# Substitutions in a minibinder against a DUF1854 domain-containing protein

The target was a DUF1854 domain-containing protein from Bacillota.

Target sequence: MNFLDIKQLQFIQKKDESLQLNYQQKEYHSIKLFYCFPLKEPKKYISVRYGEEEQEIGIIESIEQLSEENRKIVQKELNFRYFMPEITKIYSHKFRHHAHVFDIQTNAGRKKITVLNIIWNIFENPDKTIMLRDSDENYYLIKDYLNHPDKHIKYLYNFL

Starting binder sequence: SSLAERLRSVLEEMRADLKSEKAKSDVDKLISVLDEMIEEGADPEEVADTVGQGLIDLGDDVKNDLDPDLQKKYYKEMYKIILEA

Folding the sequences together gives this model.
Amino acid sequence: MNFLDIKQLQFIQKKDESLQLNYQQKEYHSIKLFYCFPLKEPKKYISVRYGEEEQEIGIIESIEQLSEENRKIVQKELNFRYFMPEITKIYSHKFRHHAHVFDIQTNAGRKKITVLNIIWNIFENPDKTIMLRDSDENYYLIKDYLNHPDKHIKYLYNFL
Amino acid sequence: SSLAERLRSVLEEMRADLKSEKAKSDVDKLISVLDEMIEEGADPEEVADTVGQGLIDLGDDVKNDLDPDLQKKYYKEMYKIILEA
Repeated sequence: MNFLDIKQLQFIQKKDESLQLNYQQKEYHSIKLFYCFPLKEPKKYISVRYGEEEQEIGIIESIEQLSEENRKIVQKELNFRYFMPEITKIYSHKFRHHAHVFDIQTNAGRKKITVLNIIWNIFENPDKTIMLRDSDENYYLIKDYLNHPDKHIKYLYNFL
Repeated sequence: SSLAERLRSVLEEMRADLKSEKAKSDVDKLISVLDEMIEEGADPEEVADTVGQGLIDLGDDVKNDLDPDLQKKYYKEMYKIILEA
């Protein structure tokens, strides 16, 4: 494994939401981050790749070794790629005080979430999936909502 | 006009576009609750909660009786009215 010198890493979140890395006096654009062992070692061995060919620059041995600034950027990027739970069922949908409260089943477990001002916290992607953003700034993915067997999920069309 | 009167107006417009007697009856129940709240001087937050939840509860009846885009138009209008209050 080619481990990166973490002291020379400088990740930059650009305005277009792409990730840049300055490393050893070079600028790398279109950075993508991948777990090498997502099931066994979810916080270790992060492959850092760039460009459309996803060429590996090297590996971050552990997220915990990063500076606070780099760790926040890296963790945010990994969370966006790997830890967006998919909602598979909505058991109940309630409205009170400008908030929508959903009791949801996800592929990561069951929980209650609160979505404030849902018109501003629901997003449709180009592939026709949708994302919900809860009051804690967590994102949840919903696939195929128009043809979904769950009536509460199909109801979400009214907010788009 | 008041929050309740604005919401009532949109509910009446939606009701007029419904075809089934069940959907009309369910909307009429919500309008009746809203009229009682107007008479009793209920605060705007209680009105918003009642209508907001009522729209969720109506979903299947209205969905099967309105074109989906027309249902969306009425629902977004009412939730925007609630949000502005």

Each reported effect, like each structure, came from computational prediction of the interface rather than from measurement.

## Design 1: E45W and Q53N

Both substitutions lay in helix 3 of the binder, where Glu45 hydrogen-bonded to target His97, and Gln53 rested against target Lys94 while bonding to the backbone of Phe95. When the binder carried E45W and Q53N, its predicted affinity for the target rose, and this design became the running best.

Trp45 lay against target His97 and His98, and the shorter Asn53 kept the backbone bond while also packing against Phe95. Binder Ile56 lost its contact with target Phe95, and binder Asp60 its salt bridge to target Lys151. The new packing may have outweighed these losses, although neither substitution was tested alone.

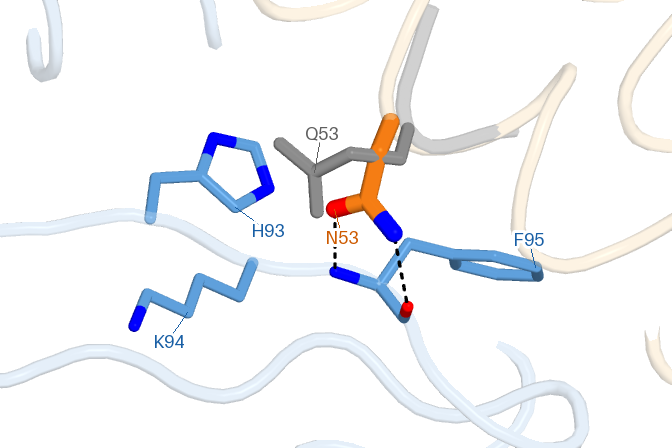
Q53N beside target His93, Lys94 and Phe95, with the old side chain in gray, the new one in orange and target residues in blue. Dashes in these pictures mark polar contacts in a single prediction; some don't hold up in repeat predictions, and the text doesn't count them.

## Design 2: G52A and L83Y

Binder Gly52, in helix 3, only grazed target Phe95, while Leu83, in helix 4, sat against target Asn117 and Trp120. After G52A and L83Y, the modelled interface was plausibly more stable, and both were carried forward.

The Ala52 methyl group reached target Phe95. Tyr83 settled among target Phe95, His98, Asn117, Ile119 and Trp120, hydrogen-bonding to His100 and the Ile118 backbone, while its own backbone bonded to His98. Binder Ile56 and Tyr79 lost contact with target Lys94 and Phe95, respectively. A ring with a polar tip seemed well suited to this partly polar pocket, but the pair of substitutions shared the credit.

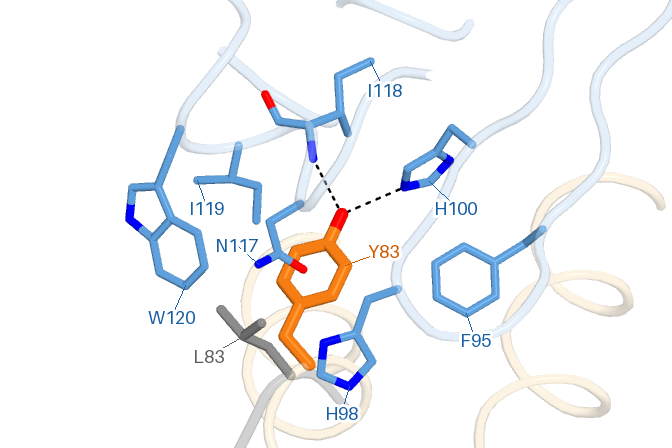
L83Y among target Phe95, His98, His100 and Asn117 to Trp120.

## Design 3: Y83F

This substitution removed only the hydroxyl of binder Tyr83, whose side chain bonded to target His100 and the Ile118 backbone. With Y83F in place, predicted binding was far weaker than for the running best, so tyrosine stayed.

Phe83 retained most of the ring contacts but lost both bonds and the packing against target Trp120. Further away, the backbone of binder Ile56 lost its bond to target Tyr155. Filling the pocket was apparently not enough, and the hydroxyl probably anchored the ring by satisfying the polar groups around it.

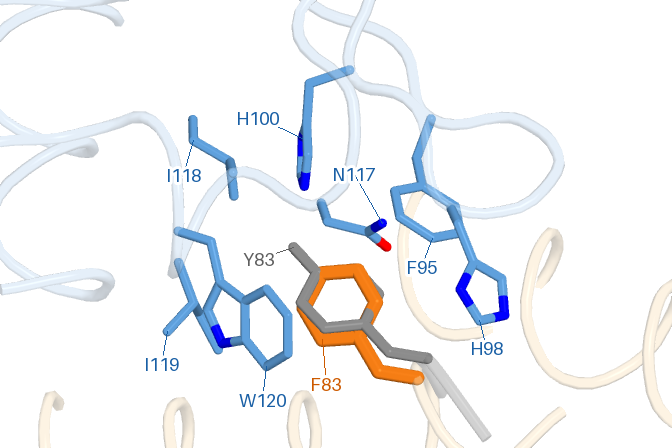
Y83F with target Phe95, His100, Ile118, Trp120 and their neighbours.

## Design 4: D49Q and K72E

Binder Asp49, in helix 3, lay against target Arg96 and hydrogen-bonded to the His97 backbone. Binder Lys72, in helix 4, ran along target Tyr157, Asn158 and Leu160, bonding to the Leu160 backbone. D49Q and K72E gave what was predicted to be a far poorer binder than the running best, and were dropped.

The binder could no longer be placed reliably on the target, so its contacts were unknown. Removing a negative charge near target Arg96 and reversing a positive one near the end of the target chain could each have been harmful.

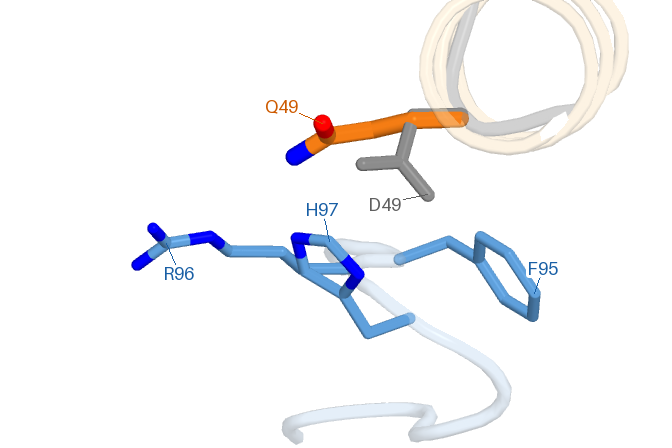
D49Q, laid onto the earlier design's pose, with target Phe95, Arg96 and His97.

## Design 5: D49P and D69A

Binder Asp49, the partner of target Arg96 and His97, was changed together with Asp69, which hydrogen-bonded from helix 4 to target Tyr157. Once the binder carried D49P and D69A, its computed affinity fell steeply, and the running best stood.

No dependable binding arrangement emerged. Proline tends to disrupt a helix, and neither new side chain could make its predecessor's hydrogen bond, so either substitution may have contributed.

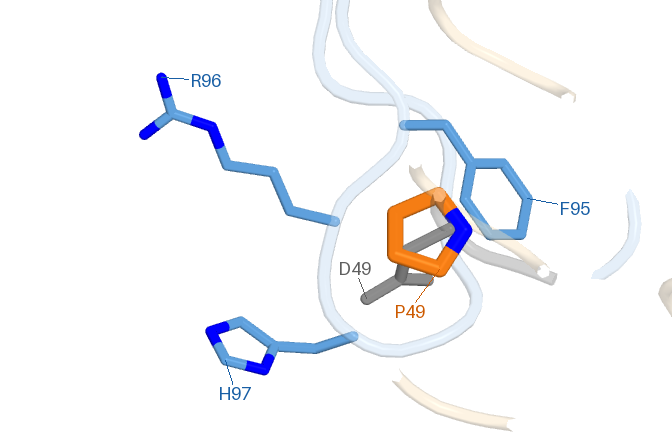
D49P near target Phe95, Arg96 and His97.

## Design 6: D49I and L55M

In binder helix 3, Asp49 held the backbone of target His97, whereas Leu55 made only glancing contact with target Tyr155. The predicted interface after D49I and L55M was plausibly much less stable, and neither was kept.

Ile49 touched target His97 but lacked the backbone bond and the Arg96 contact, and Met55 remained peripheral. Binder Lys63 gained a contact with target Lys154, but the bonds from binder Ile56 to target Tyr155 and from binder Tyr83 to target Ile118 disappeared. Hydrophobic contact at position 49 was probably a poor replacement for aspartate's hydrogen bond, although a cost from methionine could not be excluded.

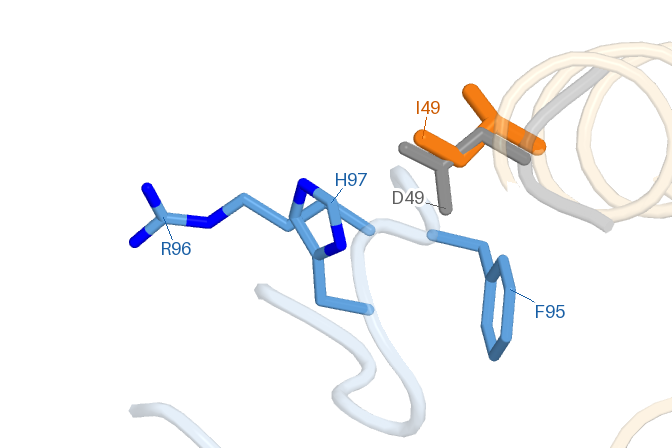
D49I beside target Phe95, Arg96 and His97.

## Design 7: A85I

Ala85, the binder's last residue, just brushed target His98. With A85I in place, predicted binding was about the same as for the running best, and alanine was retained.

Ile85 hardly engaged the target either. The backbone bond to target His98 shifted from binder Tyr83 to Ile82, and binder Tyr79 regained contact with target Phe95. Extra bulk at the chain end seemed to find little to cover.

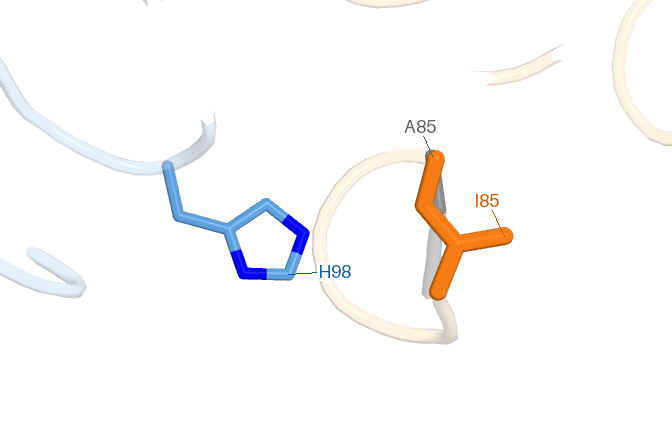
A85I with target His98.

## Design 8: Y79F and Y83L

In binder helix 4, Tyr79 packed against target His100 and Phe159 and hydrogen-bonded to Tyr155, while Tyr83 occupied the pocket by target His100 and Ile118. The prediction for Y79F with Y83L was a much poorer binder than the running best, so both tyrosines stayed.

Phe79 kept its packing and added target Phe95, but lost the Tyr155 bond. Leu83 contacted only target His98. The salt bridge from binder Asp60 to target Lys151 returned without rescuing the design. Given the Y83F result, losing Tyr83 could have sufficed, leaving the effect of Y79F unresolved.

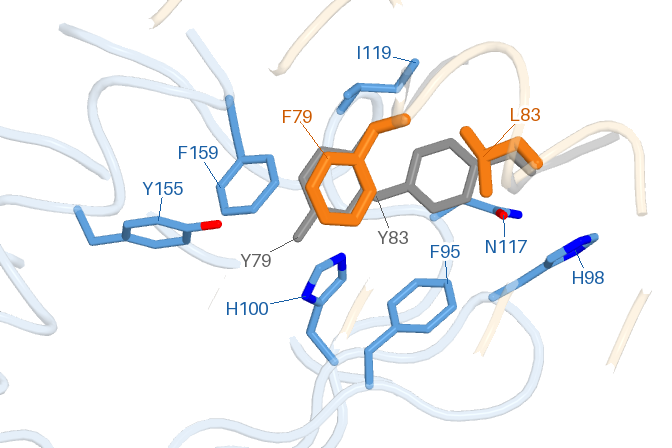
Y83L and Y79F with target Phe95, His98, His100, Asn117, Ile119, Tyr155 and Phe159.

## Design 9: K76E and Y83K

Binder Lys76, in helix 4, lay along target Phe159 and Leu160 and bonded to the Leu160 backbone. It was replaced together with the pocket residue Tyr83. When the binder carried K76E and Y83K, its expected affinity dropped sharply, and the pair was discarded.

Glu76 scarcely reached target Asn158, and Lys83 kept only its backbone bond to target His98. A flexible, charged chain was probably a poor substitute for the ring, and glutamate could not donate lysine's hydrogen bond. Their separate costs remained unknown.

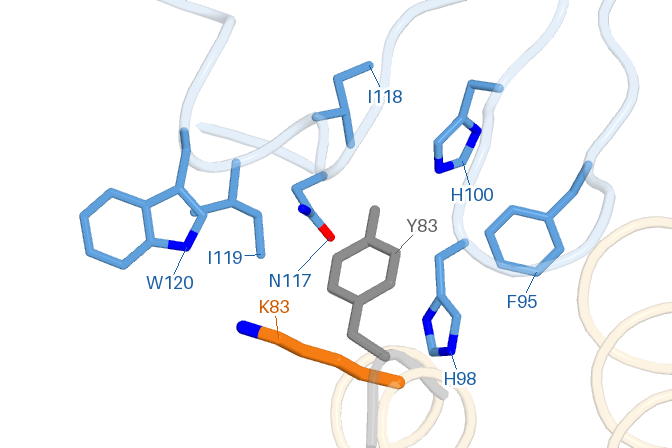
Y83K among target Phe95, His98, His100 and Asn117 to Trp120.

## Design 10: D49Y and Q71W

Large aromatic residues replaced binder Asp49, next to target Arg96 and His97, and Gln71, which touched target Asn158 from helix 4. After D49Y and Q71W, the computed interface was plausibly far less stable, leaving the running best unchanged.

The binder's placement was too uncertain to read contacts from. Either ring might have crowded the interface, and the result also fitted a need for aspartate at position 49.

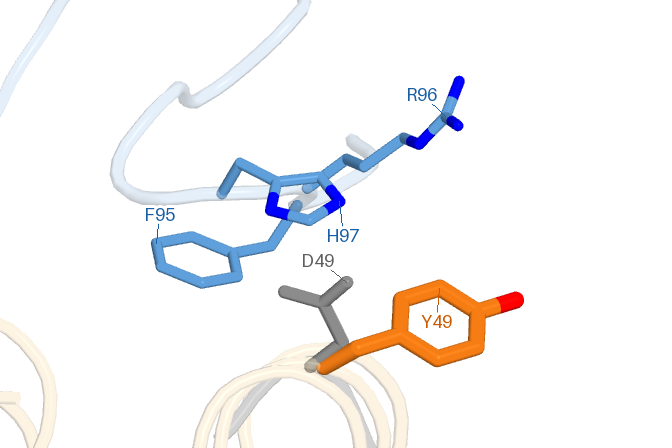
D49Y, superimposed on the earlier design's pose, with target Phe95, Arg96 and His97.

## Design 11: D69E

Binder Asp69, near the start of helix 4, hydrogen-bonded to target Tyr157. With D69E in place, predicted binding was stronger than for the running best, and the substitution was carried forward.

Glu69 made the same bond, while binder Gln71 lost its packing against target Asn158, so the contacts did not explain the gain. Glutamate's longer reach or greater preference for helices may have helped.

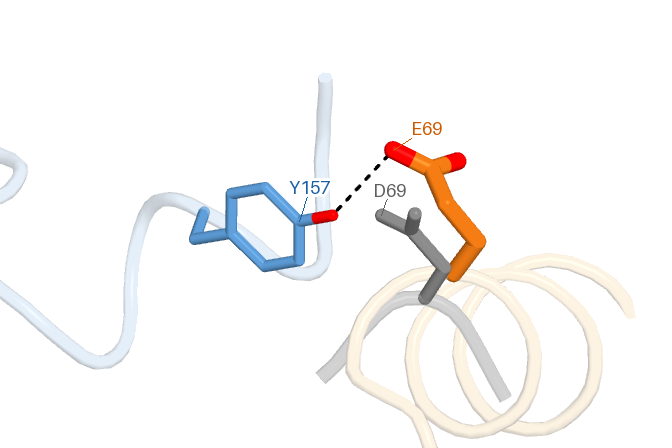
D69E beside target Tyr157.

## Design 12: G59Y and D60E

In binder helix 3, Gly59 was at the edge of contact with target Tyr155, and Asp60 rested against target Lys151. G59Y and D60E gave a binder predicted to be on par with the running best, and were not adopted.

Tyr59 packed against target Tyr155, and Glu60 stayed with Lys151. A few contacts appeared elsewhere, but binder Tyr83 lost its bonds to target His98 and Ile118. Gains and losses may have cancelled.

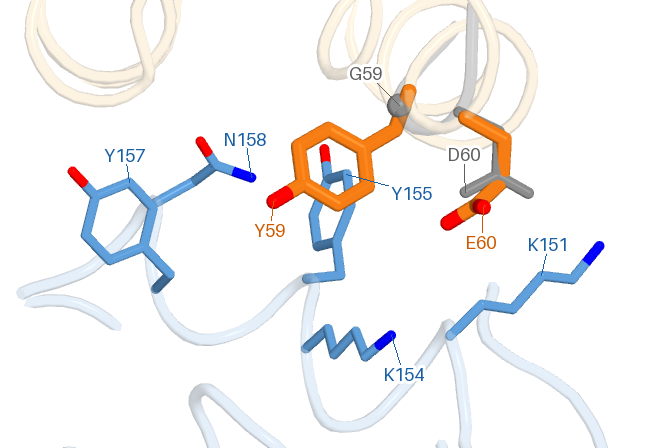
G59Y and D60E with target Lys151, Lys154, Tyr155, Tyr157 and Asn158.

## Design 13: D67A

Asp67, in the binder loop before helix 4, had no lasting contact with the target. Once the binder carried D67A, its predicted affinity fell, so aspartate was kept.

Ala67 likewise stayed off the target. Binder Lys76 lost its packing against target Leu160, while binder Tyr83 gained packing against target His98. No direct contact accounted for the decline, but aspartate often caps the start of a helix and may have steadied helix 4.

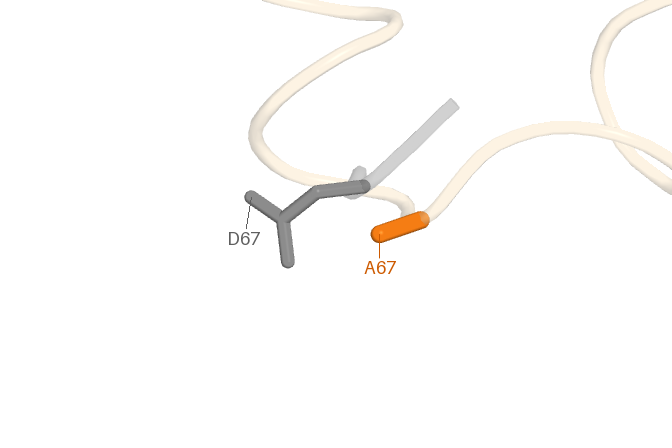
D67A, with no target residue near enough to be drawn.

## Design 14: L55I and Q71R

The backbone of binder Leu55 hydrogen-bonded to target Tyr155 in the running best, and binder Gln71 bonded to target Asn158. The modelled interface after L55I and Q71R was plausibly as stable as before, and neither was retained.

Ile55 made no consistent contact, whereas Arg71 kept the Asn158 bond and packed against both target residues. Target Tyr155 exchanged contacts with binder Ile56, Tyr75 and Tyr79 for others with Asp60, Lys63 and Asn64, which suggested an alternative arrangement of similar worth.

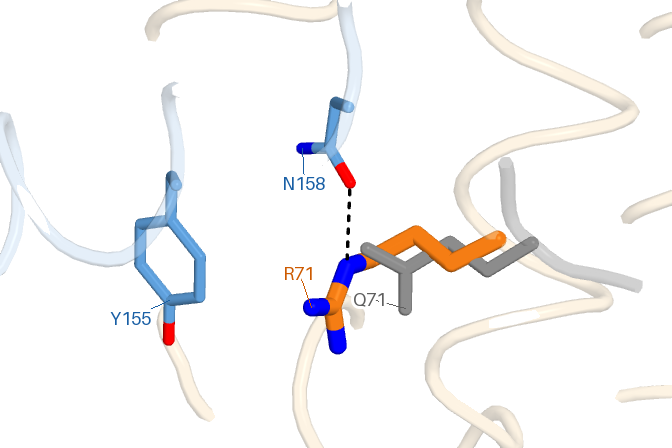
Q71R with target Tyr155 and Asn158.

## Design 15: D49G and Y83F

Binder Asp49 bonded to the backbone of target His97, and binder Tyr83 to target His100 and the Ile118 backbone. With D49G and Y83F in place, predicted binding was far weaker than for the running best, and both were rejected.

The prediction settled on no trustworthy complex. Y83F had been very costly alone, so the share due to glycine, which may also have loosened helix 3, could not be judged.

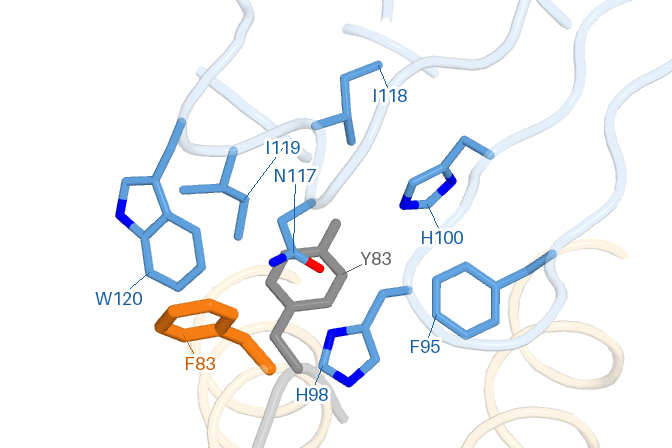
Y83F, overlaid on the earlier design's pose, with target Phe95, His98, His100 and Asn117 to Trp120.

## The final design and the target's preferences

Design 11 was the best overall, carrying E45W, G52A, Q53N, D69E and L83Y. It was predicted to bind far better than the starting design, and its interface was modelled with confidence.

Final binder sequence: SSLAERLRSVLEEMRADLKSEKAKSDVDKLISVLDEMIEEGADPWEVADTVANGLIDLGDDVKNDLDPELQKKYYKEMYKIIYEA

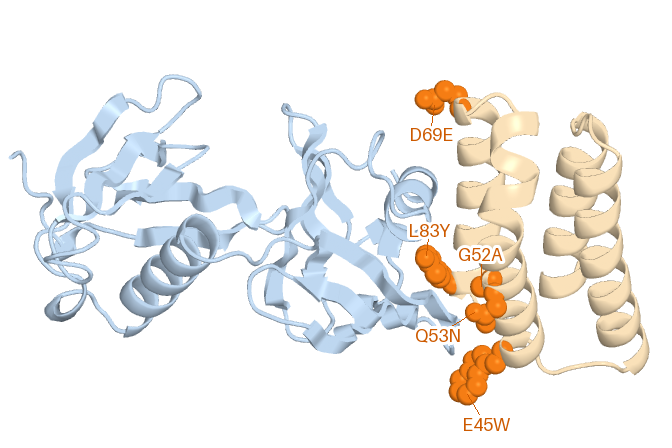
The final complex, with the target in pale blue, the binder in pale orange and side chains that differ from the start as orange spheres.

The predictions most clearly favored tyrosine at binder position 83, with its ring among target Phe95, Asn117, Ile119 and Trp120 and its hydroxyl bonded to His100 and the Ile118 backbone. They also favored aspartate at 49, beside target Arg96 and the His97 backbone. Every design lacking it fared far worse, although each carried a second substitution. At binder position 69, glutamate was preferred to aspartate as the partner of target Tyr157. Binder Trp45 against target His97, and the compact Ala52 and Asn53 against target Phe95, were favored only as members of pairs.

The remaining interface rested largely on binder Ile56, Tyr75 and Tyr79 around target Tyr155, and on binder Lys72 and Lys76 along the target's last residues. The predictions argued against removing the Tyr83 hydroxyl, replacing Asp49 or exchanging the loop residue Asp67 for alanine, and less certainly against making either lysine acidic. Designs with larger side chains at binder positions 59 and 85, or arginine at 71, brought no predicted gain. Overall, the predictions favored added packing that left the hydrogen bonds to the target's backbone intact.